The target is a cobalamin B12-binding domain-containing protein from a Candidatus Lokiarchaeota archaeon.

Target sequence: MKMQKKLKALTAKPGLDGHDRGVKIVNRIFMESGIEVIYIGNTMPEEIIRAGMDEDVDIIGLSILSSSYKVLIPEFLQLAEQNGLKGKMLLLGGIILPRDQKIYKEKGFAGVYGPGTNIHKVVDYIHQYFKDK

Starting antibody Fv, numbered sequentially along each chain: VH: EVKLDETGGGLVQPGRPMKLSCVASGFTFSDYYMNWVRQSPEKGLEWVAQIRPDLGNFETYYSDSVKGRFTISRDDSKSSVYLQMNNLRVEDMGIYYCTGETEYDEYWGQGTSVTVSS VL: DVVMTQTPLSLPVSLGDQASISCRSSQSLDNKYVEADIRWYLQKPGQSPKVLIYKVSNRASGVPDRFSGSGSGTDFTLKISRVEAEDLGVYFCSQGSRRRLTFGGGTKLEIK

Here is the predicted structure of the unmutated complex.
């Protein structure tokens, strides 16, 4: 008989963005759905990468609602590529311009979501994503 | 009440195209993974294609038997999913069902008949 | 693709009998992270399939508790504890545990 392993997510707010209500809702719904959550708060991309690797997480979820995303998310993606985060599901939440959403999905984010997204449906997508693993 | 209404079936000659449509109501269409599934006496139920919701990046997937010939698409503003079928073959005939699913629920339409005959 | 093999092809019963239908996958559907996505359907004459069971063992809304699903790995079973006339028709299983959905060949539940 095979026991299912609990999915593990690292959630973080890149940089100094003070908007934390959305990520706290995400954390609560993930935990209620059986996903283990490690929340590291406001953290720079280098430390987010290190924490995700050190904790051997399955998912890295970033929440950013400030225009600083235009600098911080490309930096995160570059570091993720350099550090070989292959196999981890990358999720981005925030107010992201449609052109940037397309670029970030092409560069490795499995999903990019705006405010008001139904997080239970994100969990459904997470489950769908991991069915092939 | 949930409803999925397929249209567009009928008689078509081999090699010709046909487009199926499905209009949904009674659920939040934009959250659902939409499929076409066909049924024939020879092959039973056969999945044809899927299109994922926006949360799933609208990714599309096809069975090997239709890849390159069929295109699934959706229009969330009209709660509709479509199947463009090109170069139809006799083996494509059957009843085509529109289905919508999440992890916890699944809805089927009543089906539309596709007959491929010279 | 995962091949789903259903047995029996035909299951004649008397009303009130227990019924059991087997579905076997060509590959293990065990997954490290998520439950197997096995669904069971009933198709009555002239109708489209309707979902009875999802995720191996969960009854869909409005489905009576005389229906139960079980299984793991490659072997999955639908049981009907007391067959009623409304239960007659063709039963299908499916797997959605892989990207490509596949269906069993069907089991006709009919009055002997």
């Amino acid at each position: 008989m095979k026991m299912q392993k609990k999915l593990k997510a690292l959630t973080a707010k890149p940089g100094l963005d003070g908007h934390d209500r959305g990520v706290k809702i995400v954390n609560r719904i993930f935990m209620e759905s059986g996903i283990e959550v490690i929340y590291i708060g406001n953290t720079m991309p280098e430390e987010i990468i290190r924490a995700g690797m050190d904790e051997d997480v399955d998912i890295i979820g970033l929440s950013i609602l400030s225009s600083s995303y235009k600098v911080l998310i490309p930096e995160f993606l570059q570091l993720a590529e350099q550090n070989g985060l292959k196999g981890k599901m990358l999720l981005l939440g925030g107010i992201i311009l449609p052109r940037d959403q397309k670029i970030y999905k092409e560069k490795g984010f499995a999903g990019v979501y705006g405010p008001g997204t139904n997080i239970h449906k994100v969990v459904d997508y997470i489950h769908q994503y991991f069915k092939d693993k | 009440e949930v409803k999925l209404d397929e249209t567009g079936g009928g008689l078509v000659q081999p090699g010709r195209p046909m487009k199926l449509s499905c209009v949904a109501s009674g659920f939040t269409f934009s959250d659902y993974y939409m499929n076409w599934v066909r049924q024939s006496p020879e092959k039973g139920l056969e999945w044809v294609a899927q299109i994922r919701p926006d949360l799933g990046n609208f990714e599309t997937y096809y069975s090997d038997s239709v890849k390159g010939r069929f295109t699934i698409s959706r229009d969330d503003s009209k709660s509709s999913v479509y199947l463009q079928m090109n170069n139809l073959r006799v083996e494509d005939m059957g009843i085509y069902y529109c289905t919508g699913e999440t992890e916890y629920d699944e809805y089927w339409g009543q089906g539309t008949s596709v007959t491929v005959s010279s | 693709d995962v091949v789903m093999t259903q047995t029996p092809l035909s299951l004649p019963v008397s009303l009130g009998d227990q019924a059991s239908i087997s579905c076997r996958s060509s590959q293990s559907l065990d997954n490290k992270y998520v439950e197997a996505d096995i669904r069971w359907y009933l198709q009555k004459p002239g109708q489209s399939p309707k979902v009875l069971i999802y995720k191996v063992s969960n009854r869909a809304s409005g489905v009576p508790d005389r229906f139960s699903g079980s299984g793991s790995g490659t072997d999955f079973t639908l049981k009907i504890s007391r067959v009623e006339a409304e239960d007659l028709g063709v039963y299908f299983c499916s797997q959605g545990s892989r990207r490509r959905l596949t269906f069993g060949g069907g089991t006709k539940l009919e009055i002997k």

Every structure and outcome here is a prediction model's reading of the interface, and none is a laboratory measurement.

Round 1. Heavy-chain G56 (CDR-H2) grazes target Y125, and heavy-chain E103 (CDR-H3) hydrogen-bonds to target H127 near the acidic D124. Light-chain K32 (CDR-L1) lies against target K5. What do G56A, E103L and K32S do?

Result: Predicted binding is stronger, so this design becomes the parent sequence, the running best on which new mutations are made. A56 rests on Y125, L103 covers H127 and Q128, and S32 keeps a backbone hydrogen bond to K5. Removing two like-charge pairings probably helps, although no mutation is tested alone.

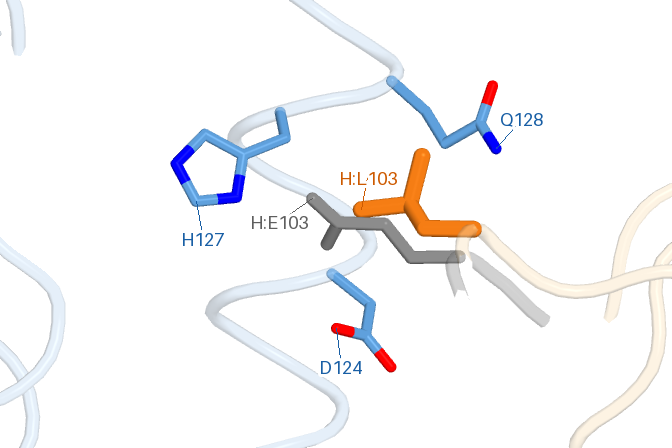
Heavy-chain E103L beside target D124, H127 and Q128, with the old side chain gray, the new one orange and target residues blue. The close-ups each come from a single predicted structure, whose polar contacts are dashed; some don't hold up in repeat predictions, and the text doesn't count them.

Round 2. Heavy-chain Y33 (CDR-H1) leans on target Q128, while heavy-chain R52 (CDR-H2) and D105 (CDR-H3) have no lasting contact. How does the design fare with Y33F, R52L and D105F?

Result: All three are carried forward, with stronger predicted binding. F33 reaches both D124 and Q128, and L52 joins it at Q128, while F105 stays off the target. Nonpolar side chains may fit well against the carbon-rich stems of these polar helix residues.

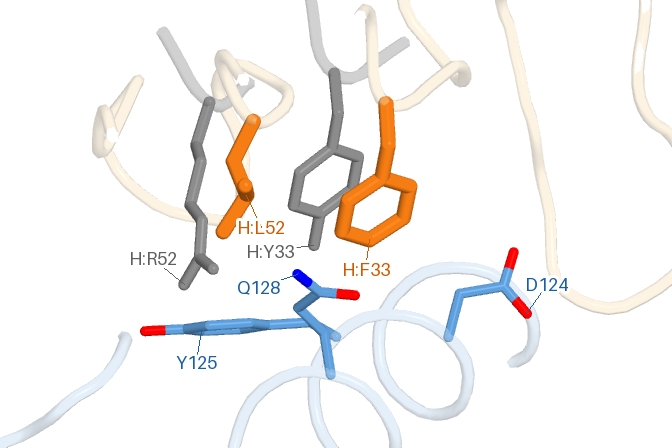
Heavy-chain Y33F and R52L with target D124, Y125 and Q128.

Round 3. Heavy-chain P53 (CDR-H2) makes no stable contact, and light-chain E35 (CDR-L1) meets target Q4 through packing and a backbone hydrogen bond. What follows from P53Y and E35P?

Result: Predicted binding strengthens, and the pair enters the parent sequence. Y53 lies against target K121 and hydrogen-bonds to its backbone, while heavy-chain S30 and D54 also engage that lysine. P35 only brushes Q4. The gain could come from the contacts around K121, or from changes in loop shape as one proline leaves and another arrives.

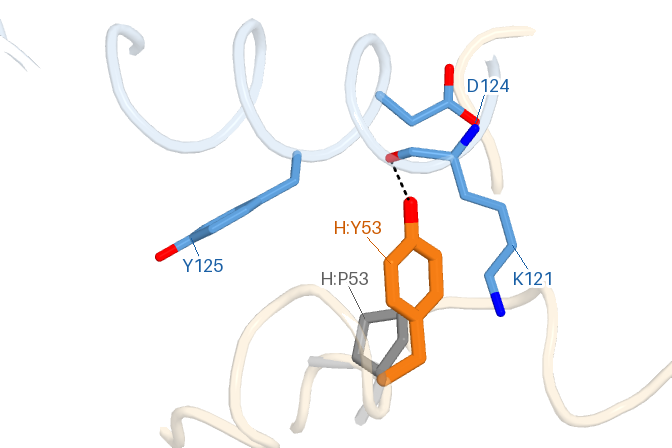
Heavy-chain P53Y with target K121, D124 and Y125.

Round 4. Light-chain V34 (CDR-L1) sits loosely among target Q4, H127, F130 and K131, and light-chain S97 (CDR-L3) skims K131. What happens with V34F and S97Y?

Result: Predicted binding is weaker, and the parent sequence stays. F34 packs against target L7, H127, F130 and K131, while Y97 grazes D132. However, heavy-chain F33 loses D124, L52 loses Q128 and E59 loses Y125. Extra bulk on the light chain may shift the heavy chain's seat on the helix.

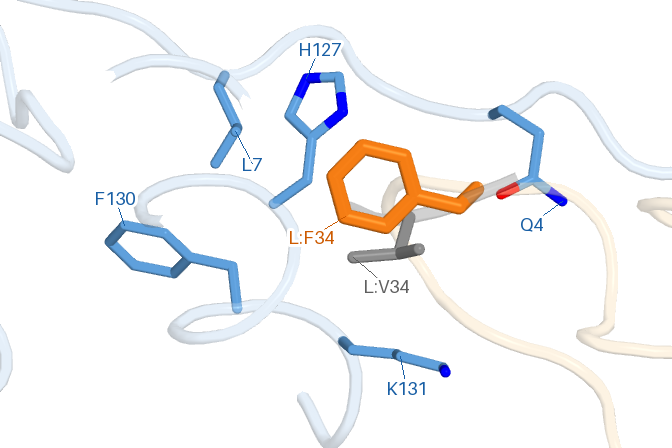
Light-chain V34F with target Q4, L7, H127, F130 and K131.

Round 5. In CDR-H2, heavy-chain D54 forms a salt bridge with target K121, and heavy-chain N57 hydrogen-bonds to target K105 and the backbone of A110. How do D54G and N57H compare?

Result: The pair weakens predicted binding and is dropped. G54 gives up the salt bridge, and heavy-chain S30 also releases K121. H57 keeps the bond to A110 but merely rests against K105. These lost polar contacts plausibly contribute.

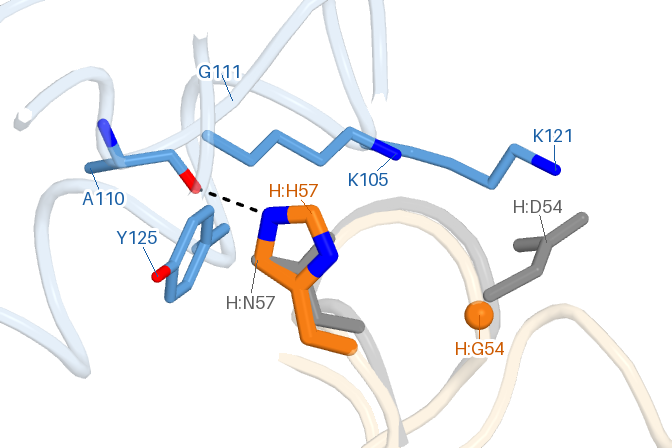
Heavy-chain N57H and D54G with target K105, A110, G111, K121 and Y125.

Round 6. Heavy-chain L55 (CDR-H2) nestles among target Y113, T117 and K121. In CDR-L3, light-chain G96 bonds through its backbone to target K131, which light-chain S97 skims. What is the effect of L55F, G96L and S97H?

Result: Predicted binding is far weaker, and the mutations are discarded. The model cannot place the antibody reliably, so no new contacts can be read. All three side chains grow, making crowding a possible cause.

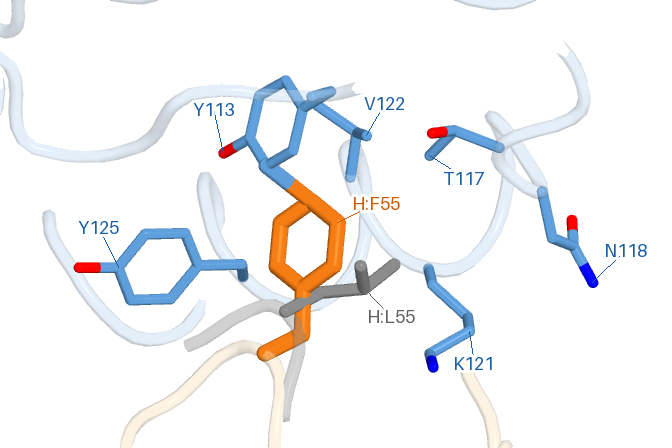
Heavy-chain L55F with target Y113, T117, N118, K121, V122 and Y125.

Round 7. Heavy-chain A56 rests on target Y125. In CDR-L1, light-chain D30 touches target K2, and light-chain N31 has no regular partner. What comes of A56F, D30W and N31K?

Result: The parent sequence is kept, as predicted binding becomes much weaker and the docking is uncertain. A phenyl ring may not fit where alanine already meets Y125. The light-chain mutations also make the loop more positive beside a lysine-rich stretch of the target, which could be just as costly.

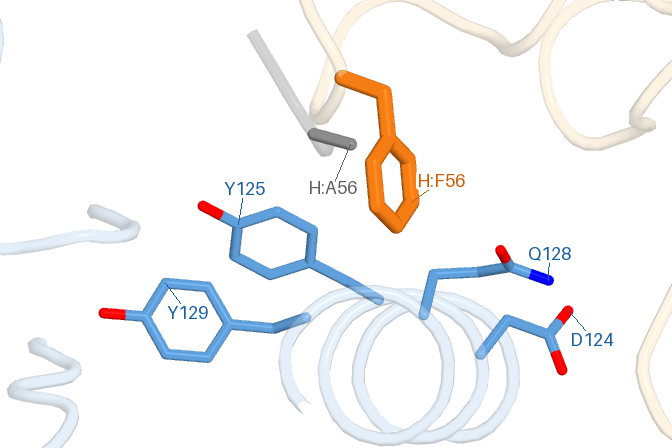
Heavy-chain A56F with target D124, Y125, Q128 and Y129.

Round 8. Heavy-chain Y53 holds target K121, light-chain P35 brushes target Q4, and light-chain G96 bonds to target K131. Where do Y53R, P35I and G96S lead?

Result: Much weaker predicted binding rules this set out. I35 packs against Q4 and S96 adds a hydrogen bond to K131. R53, however, puts a positive charge beside K121, and heavy-chain S30 and D54 both lose that lysine. Repulsion is a likely factor, though the loss of glycine at light-chain 96 may matter too.

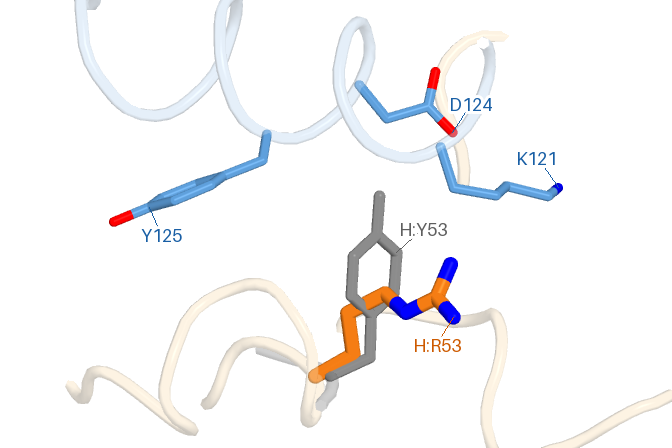
Heavy-chain Y53R with target K121, D124 and Y125.

Round 9. In CDR-H2, heavy-chain N57 bridges target K105 and A110, and heavy-chain E59 hydrogen-bonds to target Y125. What do N57Q and E59L change?

Result: Predicted binding weakens, and neither mutation is kept. Q57 preserves both hydrogen bonds, while L59 touches Y125 without bonding to it. Light-chain S32 also loses its backbone bond to target K5. Y125 may favor a polar partner at this position, or the longer glutamine may nudge the pose.

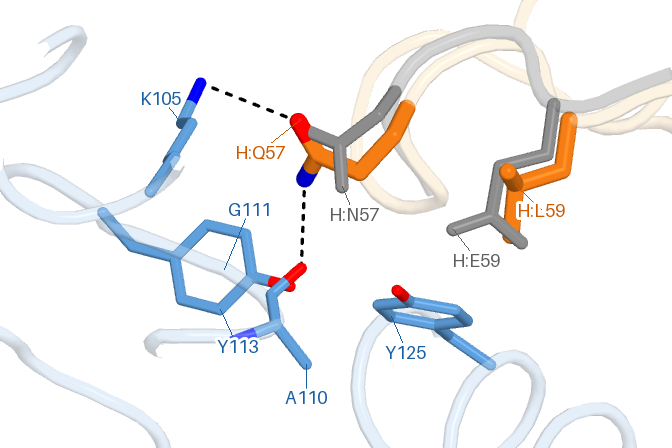
Heavy-chain N57Q and E59L with target K105, A110, G111, Y113 and Y125.

Round 10. Heavy-chain F33 spans target D124 and Q128, heavy-chain D54 pairs with target K121, and light-chain R98 (CDR-L3) lightly touches target K131 and D132. How do F33L, D54E and R98G fare?

Result: The set is rejected with far weaker predicted binding. L33 reaches only Q128, E54 fails to form the salt bridge, and heavy-chain L52 slips off Q128. G98 remains marginal. Thinner coverage of the helix is a plausible cause, although a new glycine could also loosen CDR-L3.

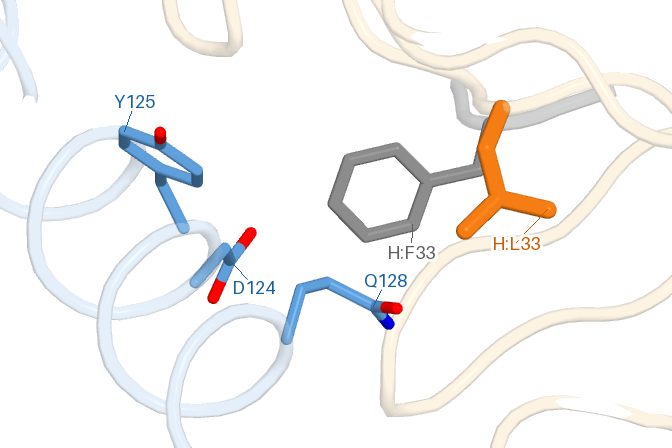
Heavy-chain F33L with target D124, Y125 and Q128.

Round 11. Heavy-chain A56 sits against target Y125, and light-chain S97 is at the edge of target K131. What happens with A56D and S97Q?

Result: Predicted binding is far weaker, with no dependable placement of the antibody, so the parent sequence stands. Burying a carboxylate against an aromatic ring would be expected to cost energy, but Q97 cannot be excluded as the cause.

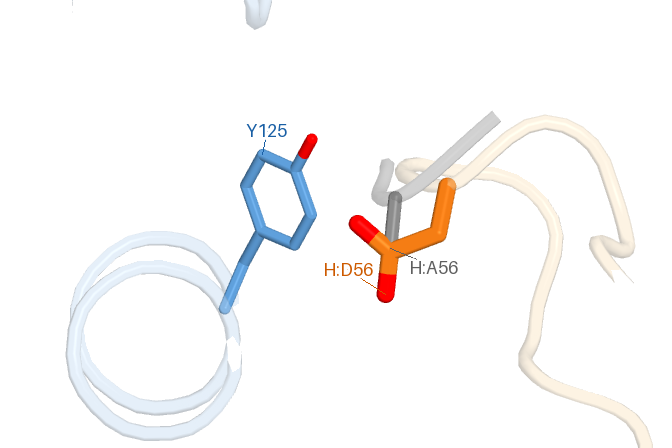
Heavy-chain A56D with target Y125.

Round 12. Light-chain S32 shares a backbone hydrogen bond with target K5, and light-chain R98 grazes target K131 and D132. What is the outcome of S32D and R98G?

Result: Both are left behind, since predicted binding is much weaker. D32 keeps the backbone bond and lies against K5 but forms no salt bridge, while G98 drifts out of contact. Heavy-chain F33, L52 and E59 lose the same contacts as in round 4, again suggesting that light-chain mutations can disturb the other half of the interface.

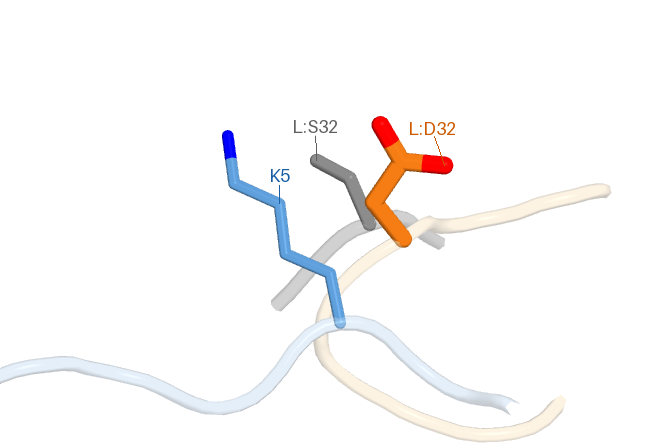
Light-chain S32D with target K5.

Round 13. Heavy-chain A56 contacts target Y125, heavy-chain L103 covers target D124 and H127, and light-chain S32 bonds to target K5. What do A56G, L103E and S32K, which restore the starting residues, do in this background?

Result: Predicted binding is far weaker and no reliable pose emerges, so the reversal is discarded. The round 1 mutations still matter as a group, probably because they avoid like charges at D124 and K5 and supply a methyl group against Y125.

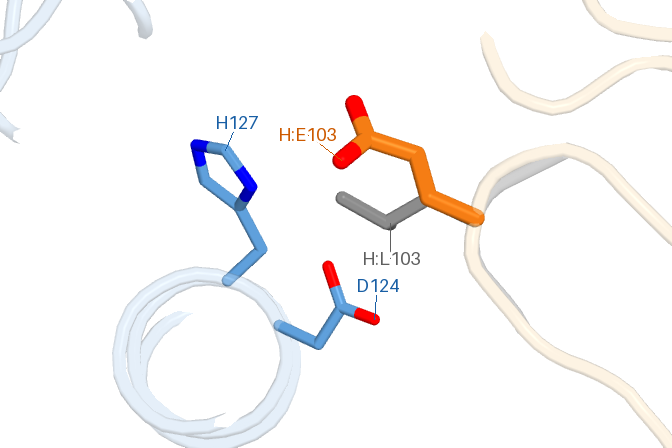
Heavy-chain L103E, overlaid on the earlier design's pose, with target D124 and H127.

Round 14. Heavy-chain Y53 packs and hydrogen-bonds at target K121, and light-chain S32 pairs with the backbone of target K5. What follows from Y53T and S32T?

Result: Predicted binding is stronger, making this the new parent sequence. T53 has no persistent contact, T32 only skims Q4 and K5, and the heavy-chain D54 salt bridge disappears. The contacts do not explain the gain. They do suggest that neither the tyrosine nor that salt bridge is essential.

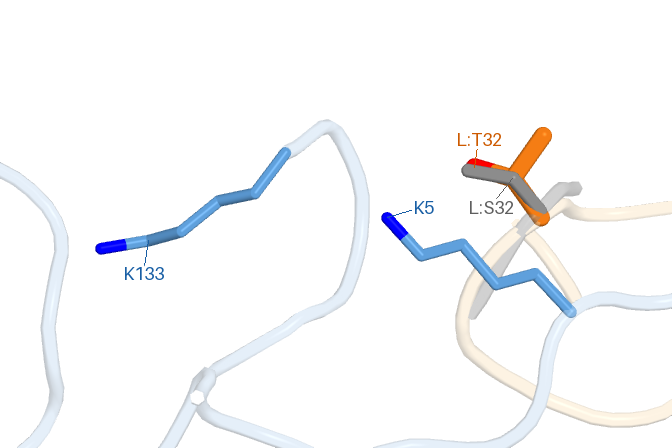
Light-chain S32T with target K5 and K133.

Round 15. Heavy-chain L55 lies among target Y113, T117 and K121. Light-chain N31 grazes target K5, and light-chain P35 now rests on target Q4. How do L55V, N31L and P35I compare?

Result: Predicted binding is about the same, and the parent sequence is retained. V55 trades T117 for V122 while keeping Y113 and K121. L31 and I35 both bond to Q4 through their backbones. The site around heavy-chain 55 appears to accept either aliphatic side chain.

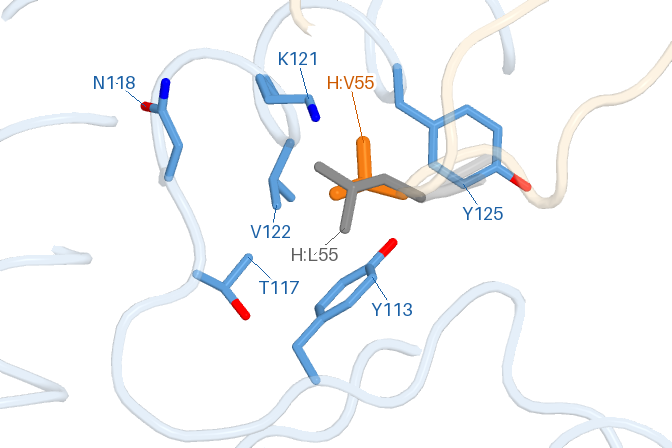
Heavy-chain L55V with target Y113, T117, N118, K121, V122 and Y125.

Round 16. Heavy-chain F33 covers target D124 and Q128, and heavy-chain N57 links target K105 and A110. What do F33L and N57S do?

Result: Far weaker predicted binding leaves the parent sequence in place. L33 again misses D124, S57 holds neither of the asparagine's partners, and heavy-chain L55 loses its backbone bond to target Y113. Both new side chains are probably too short for their roles.

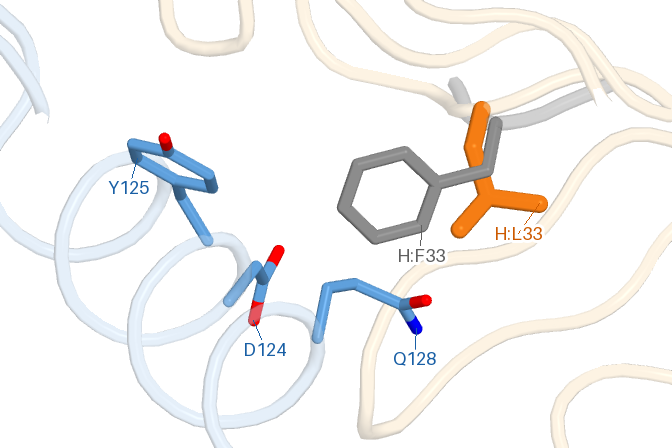
Heavy-chain F33L with target D124, Y125 and Q128.

The best design overall comes from round 14, with a confidently modelled interface and far stronger predicted binding than the start. It carries heavy-chain Y33F, R52L, P53T, G56A, E103L and D105F, and light-chain K32T and E35P.

Final sequence: VH: EVKLDETGGGLVQPGRPMKLSCVASGFTFSDYFMNWVRQSPEKGLEWVAQILTDLANFETYYSDSVKGRFTISRDDSKSSVYLQMNNLRVEDMGIYYCTGETLYFEYWGQGTSVTVSS VL: DVVMTQTPLSLPVSLGDQASISCRSSQSLDNTYVPADIRWYLQKPGQSPKVLIYKVSNRASGVPDRFSGSGSGTDFTLKISRVEAEDLGVYFCSQGSRRRLTFGGGTKLEIK

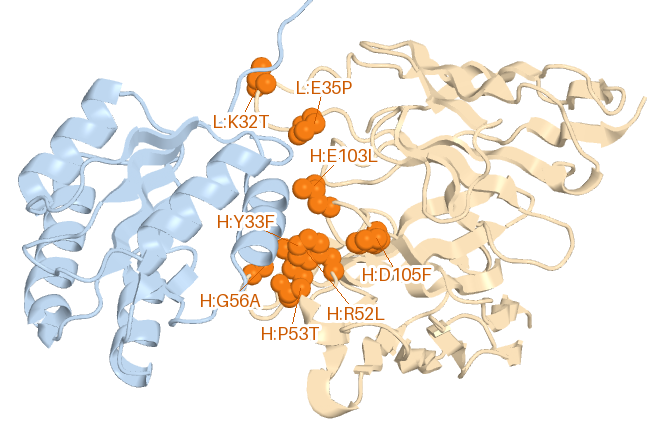
The whole final complex, with the target pale blue, the binder pale orange and side chains that differ from the start as orange spheres.

The predictions favor nonpolar coverage of the target helix around D124, Y125, H127 and Q128. On the heavy chain, that means phenylalanine at 33, leucine at 52 and 103, and a small alanine at 56. Heavy-chain 55 suits leucine or valine against target Y113 and K121. Polar anchors complete this side, with heavy-chain N57 bonding to target K105 and A110, and heavy-chain E59 to target Y125.

On the light chain, the favored design uses Y33 against target K5, L7, F130 and K133, and V34 and P35 beside target Q4. Light-chain G96 bonds to target K131, and light-chain R99 to target Q128 and D132. Small neutral residues are preferred at light-chain 32.

The predictions disfavor an acid at heavy-chain 103, arginine at heavy-chain 53, either charge at light-chain 32, and bulk or charge at heavy-chain 56. Designs that enlarge light-chain 34, 96 or 97, or replace heavy-chain F33, D54 or N57 or light-chain R98, also fare worse. Because every mutation arrives with others, these preferences are inferences from combinations.